Sequence edits to a minibinder against a streptococcal MarR-type protein

The site on this Streptococcus HTH marR-type domain-containing protein poses a mixed chemical problem. A helical face carries small hydroxyl groups beside long basic side chains, while neighboring strands offer hydrocarbon surface and lead into an acidic loop. A binder must cover this surface while compensating for the water it displaces from polar groups. All structures and outcomes here are computed rather than measured, with the effect of each change judged from a predicted complex.

Target sequence: MFEEWLAMHQKHEQIKMKLENFFLKQGVNLNTYTVCYILKDQPNLELRVTELSQKLGLSTSATSRLATKMEAETGFVRREICEEDNRALYIVLTAEGKQFLEEGELKVHELLAHQDL

Starting binder sequence: PPPPSGPPTPAQRARRRPRRRRLREYDDKAAYLEERYGDEALGPLDALYDQLMAADIDSEEFDAALDELYEELEELEEEEARRRAA

The 86-residue binder meets the site mainly through its first two helices and the loop after helix 2. Edits always refer to the binder. Each candidate is made from, and compared with, the best design so far, called the parent sequence.

The first candidate combines R20Y, L23Y, R24Q and A31G in helix 1, and predicted binding is greatly reduced. In the parent sequence, R20 lies against target I81, R24 pairs with target E71, and A31 touches target R65, T68 and K69; L23 has no consistent partner. The candidate yields no reliable complex. Glycine may destabilize the helix, but no edit can be singled out.

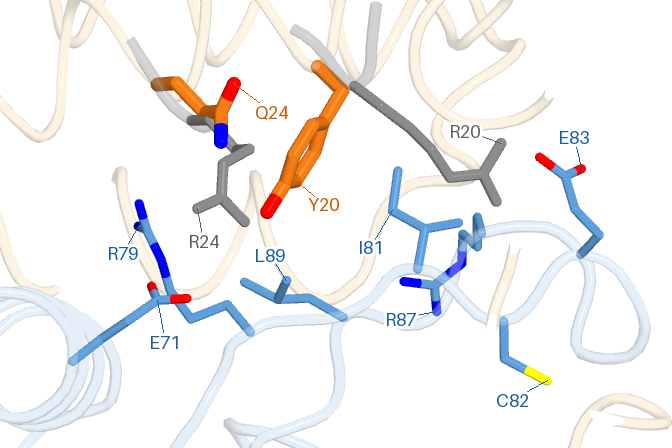
R20Y and R24Q near target E71, R79 and I81, with old side chains in gray, new ones in orange and target residues in blue. In every panel, a dashed line is a polar contact in that particular model; some don't hold up in repeat predictions, and the text doesn't count them.

R24F alone improves predicted binding. The arginine forms a salt bridge with target E71 but also sits close to the like-charged R79. Phenylalanine gives up the bridge, retains a backbone hydrogen bond to R79, and rests against target R79, I81 and L89. Covering this nonpolar strand surface while removing a repulsion probably explains the gain. R24F enters the parent sequence.

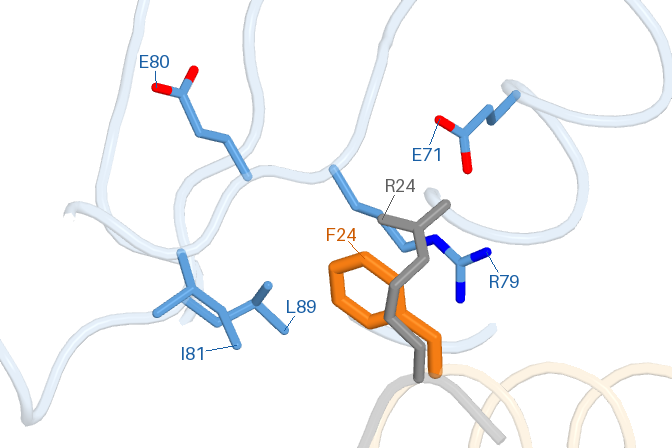
R24F with target E71, R79, I81 and L89.

With D50E in helix 2, predicted binding is essentially unchanged. Aspartate only grazes target T60, whereas the longer glutamate hydrogen-bonds to it. Contacts with target E83 and N86 also rearrange. The new bond may do little more than replace one to water, and the edit is not kept.

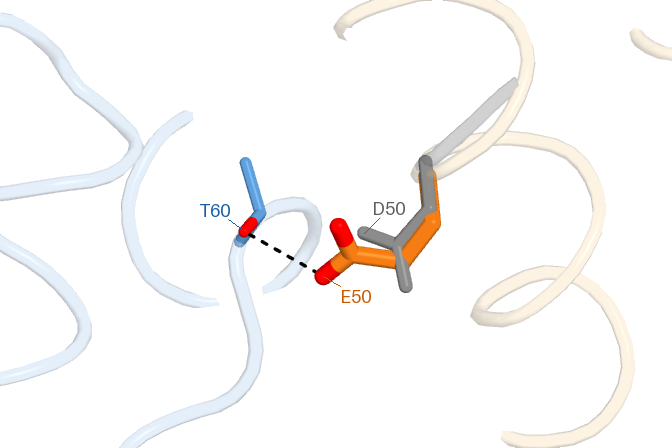
D50E beside target T60.

L23Y, now tested alone, is predicted to weaken binding. Leucine at this helix 1 position makes marginal contact with target I81, and tyrosine instead leans on target L89. The added packing does not explain the loss, and the parent sequence stands.

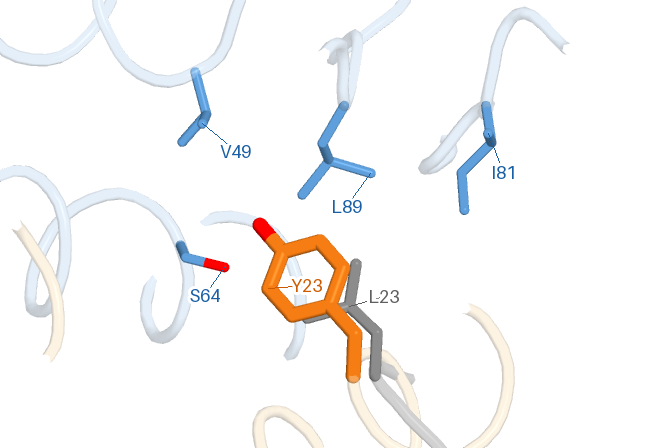
L23Y near target I81 and L89.

The pair R20N and L23F leaves predicted affinity about level. N20 preserves the contact with target I81 and adds a hydrogen bond to target E83, while F23 reaches both I81 and L89. Elsewhere, binder R15 gains a salt bridge with target E71 but approaches R79, and binder P8 and R16 lose contacts with E83. Gains and losses may cancel, and neither edit is retained.

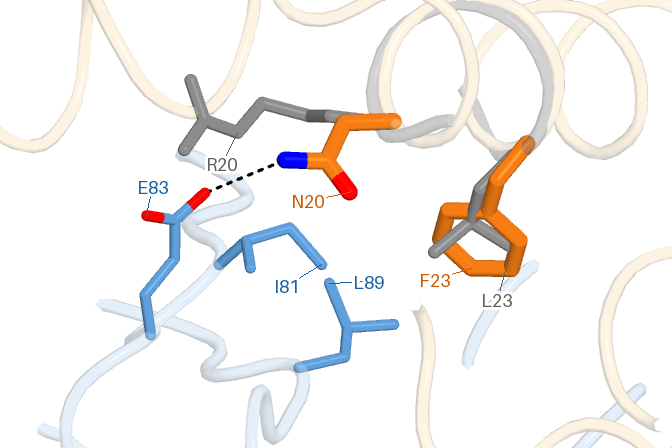
R20N and L23F with target I81, E83 and L89.

Predicted affinity decreases sharply with E34V. The helix 1 glutamate lies along target R65 and forms salt bridges with R65 and K69. Valine keeps only the packing against R65, and binder A31 loses touch with K69. This basic patch appears to favor an acid, although valine's poorer fit to a helix may also contribute. E34 stays.

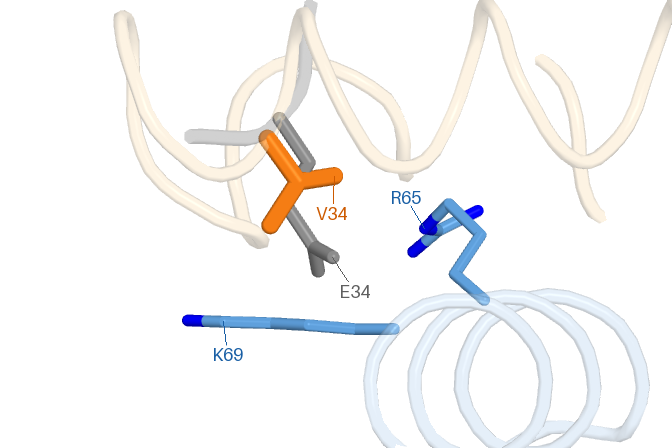
E34V facing target R65 and K69.

A candidate carrying R16Q, R20T, D27I and D46A has reduced predicted binding. In helix 1, Q16 loses the hydrogen bond to the target E83 backbone, T20 still touches target I81, and I27 trades a hydrogen bond to target S64 for packing on S64 and R65. In helix 2, A46 cannot form the aspartate's hydrogen bond to target S59. The binder also shifts. Lost polar anchors are a plausible cause, but the effects are inseparable, and the set is dropped.

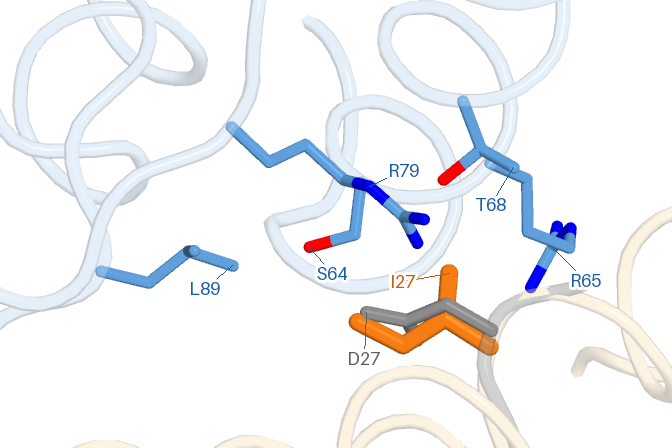
D27I among target S64, R65 and T68.

The charge reversal E34K is predicted to weaken binding. Lysine finds no stable partner where glutamate paired with target R65 and K69. The binder moves, and its E35 takes up a salt bridge with K69, which might explain why the loss is smaller than with valine. Both substitutions point to the value of the acid, which remains in place.

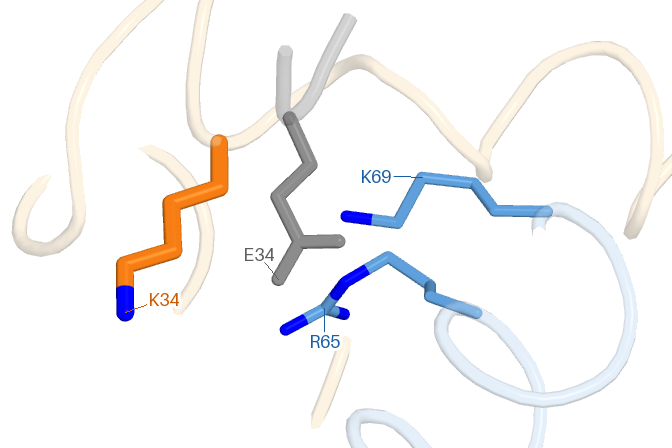
E34K near target R65 and K69.

Together, L42D and D46H in helix 2 cause a large drop in predicted affinity. The parent's L42 rests on target R65, and D46 hydrogen-bonds to target S59. No dependable binding arrangement emerges for the candidate, so there is no evidence that D42 pairs with the arginine. Either edit could be responsible, and both are discarded.

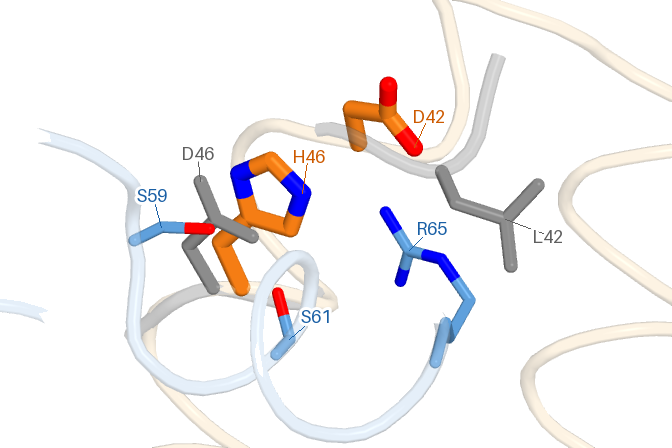
L42D and D46H near target S59, S61 and R65.

R13M has no appreciable effect on predicted binding. It replaces a helix 1 salt bridge to target E83 with a glancing contact from methionine. The bridge thus seems dispensable, as charge pairs exposed to water often are. The parent sequence is unchanged.

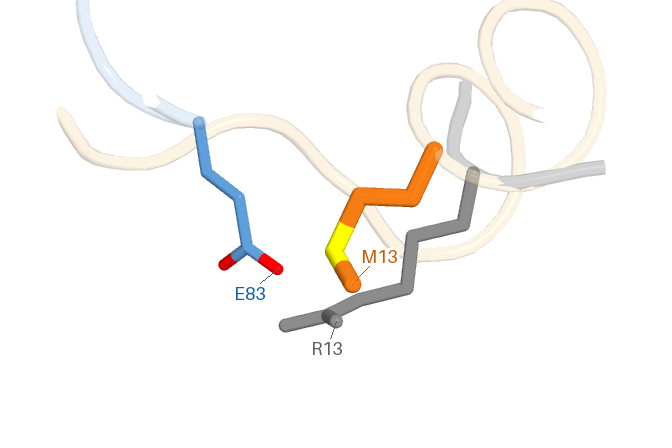
R13M beside target E83.

For Y49I, predicted binding is severely reduced. This helix 2 tyrosine spreads over target T60, S61 and S64 and hydrogen-bonds to S64. With isoleucine, the binder has no well-defined placement. A shorter, branched side chain presumably supplies neither the ring's coverage nor its polar tip, and Y49 is kept.

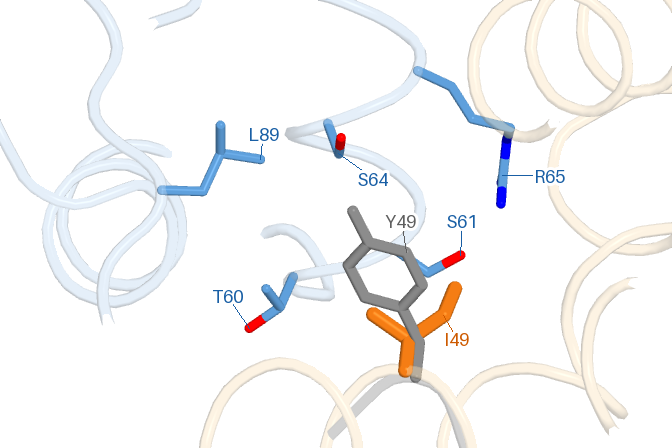
Y49I, overlaid on the earlier design's pose, with target T60, S61 and S64.

Predicted affinity decreases when R13E, R20T, F24Y and A30I are combined in helix 1. E13 loses the bridge to target E83, while T20 and I30 maintain the contacts with target I81 and R65, respectively. Y24 hydrogen-bonds to the target I81 backbone but no longer packs against L89, and the binder shifts. Poorer coverage of the strands may contribute, though this candidate does not isolate it. None of these edits is adopted.

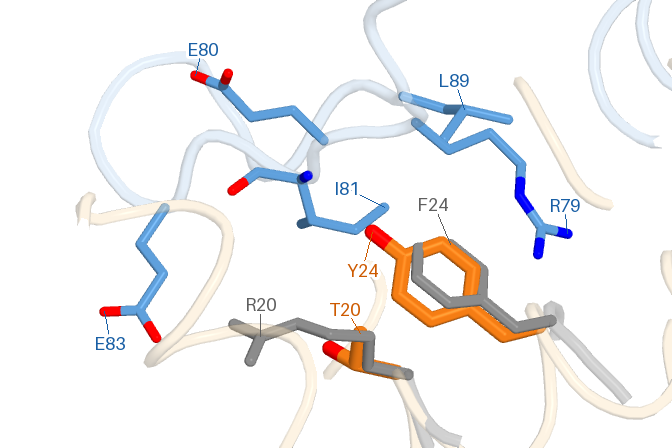
F24Y and R20T with target R79, I81, E83 and L89.

The conservative edit L42I reduces predicted binding. Both isomers lie against target R65, so the contacts offer no explanation. Branching next to the backbone may suit helix 2 or the local packing less well. Leucine is retained.

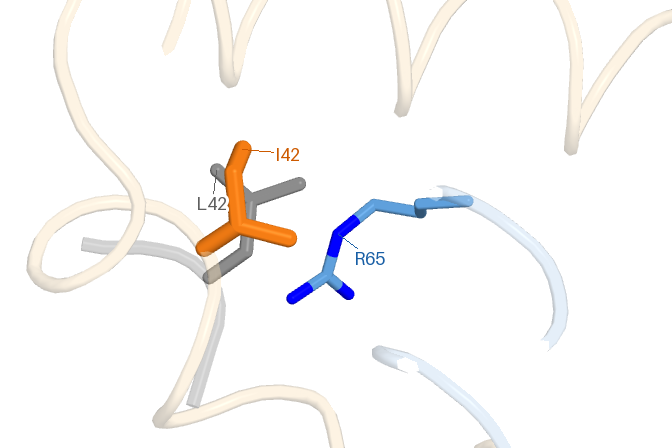
L42I against target R65.

D27L with D56N is predicted to strengthen binding. In helix 1, L27 exchanges the hydrogen bond to target S64 for packing against S64 and T68. In the loop after helix 2, N56 touches target N86 without the aspartate's hydrogen bond. The gain comes despite binder E34 losing its bridge to target K69 and binder A31 its contact with R65. Leucine may be easier to bury here than a carboxylate, but the credit belongs to the pair, and both join the parent sequence.

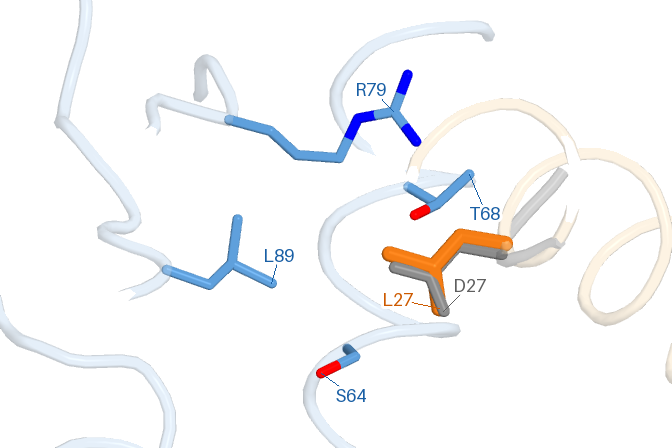
D27L with target S64, T68, R79 and L89.

Combining D28V and A54T lowers predicted affinity substantially. D28 in helix 1 forms a salt bridge with target R79, whereas valine merely brushes target T68. Position 54 in helix 2 scarcely reaches target R87 with either side chain. New contacts from binder D39 and D46 to target R65 and S61 do not compensate. The lost bridge is the likelier cause, though it is not tested alone, and neither edit is kept.

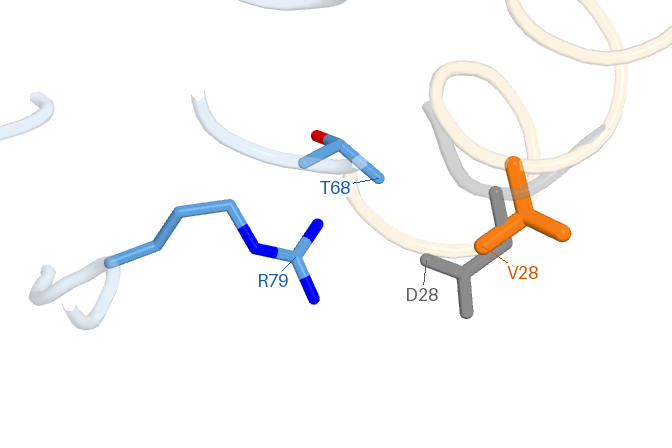
D28V near target T68 and R79.

With F24W, E35R, D50Y and A55D, predicted binding is greatly reduced. In the parent sequence, F24 covers target R79, I81 and L89, E35 lies near target E73, and D50 and A55 sit at the margins by target T60 and N86. The candidate cannot be placed with confidence. Tryptophan could be too bulky, or arginine unwelcome near the basic patch, but the cause is unresolved and the parent sequence stands.

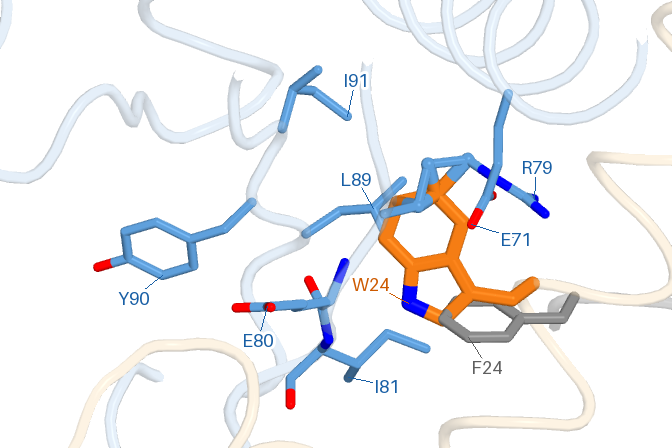
F24W near target R79, I81 and L89.

Predicted affinity increases with R16L, A31V, E35D and A81E. In helix 1, L16 packs against target E83 in place of a hydrogen bond to its backbone. V31 adds target R65 to the alanine's contacts with T68 and K69, and D35 gains a salt bridge with K69 while remaining near the like-charged target E73. Binder position 81, in helix 3, has no lasting target contact before or after. Fuller packing and the new charge pair plausibly help, though their shares are unknown. All four edits are carried forward.

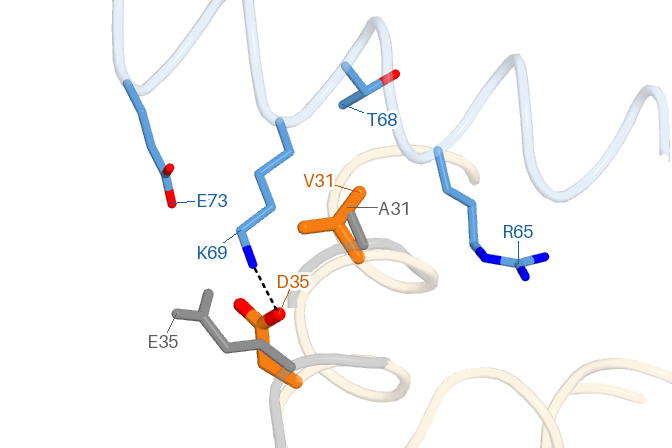
A31V and E35D with target R65, T68, K69 and E73.

Y49T together with I57E is predicted to weaken binding greatly. T49 still touches target T60 and S61 but loses S64 despite having a hydroxyl. In the loop, E57 preserves the backbone hydrogen bond to target N86 but loses the isoleucine's packing on target I81. The binder shifts, bringing its N-terminal prolines against other parts of the target. As with Y49I, a short side chain seems inadequate at position 49, although I57E may share the cost. Both edits are rejected.

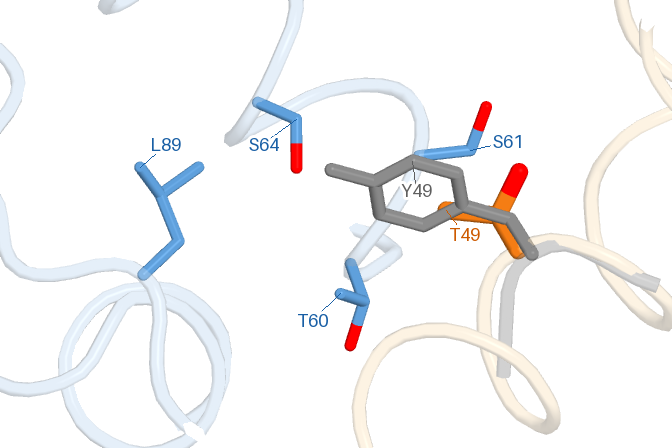
Y49T with target T60, S61 and S64.

The best design overall carries R16L, R24F, D27L, A31V, E35D, D56N and A81E. Its interface is modelled with confidence, and its predicted binding is much improved over the start.

Final binder sequence: PPPPSGPPTPAQRARLRPRRRRLFEYLDKAVYLEDRYGDEALGPLDALYDQLMAANIDSEEFDAALDELYEELEELEEEEERRRAA

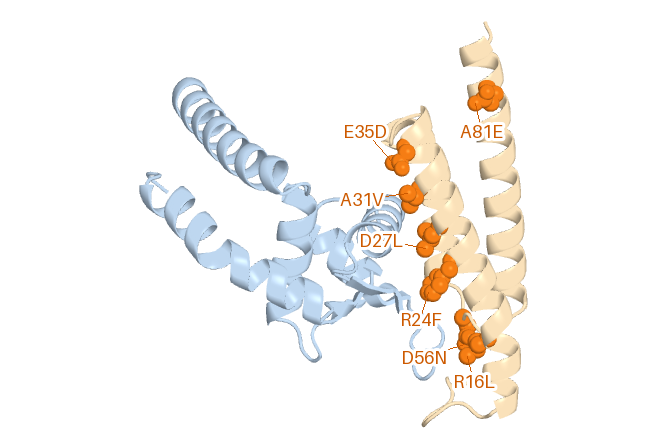
The final complex, with the target in pale blue, the binder in pale orange and side chains that differ from the start as orange spheres.

The predictions favor a binder with nonpolar cover on the target's strands and helix, bordered by acids that meet its basic residues. The best-supported choices, each tested by a single edit, are phenylalanine at binder position 24 over target R79, I81 and L89, tyrosine at 49 reaching target S64, glutamate at 34 and leucine at 42, the last two against target R65. Combined edits lend more tentative support to aliphatic side chains at 27 and 31 near target T68, isoleucine at 57 by target I81, aspartates at 28 and 35 for target R79 and K69, and aspartate at 46 for target S59.

The predictions disfavor short side chains at binder position 49, loss of the acid at 34, isoleucine at 42, tyrosine at 23 and arginine at 24 beside target R79. Peripheral polar contacts, such as those from binder positions 13 and 50, appear to add little.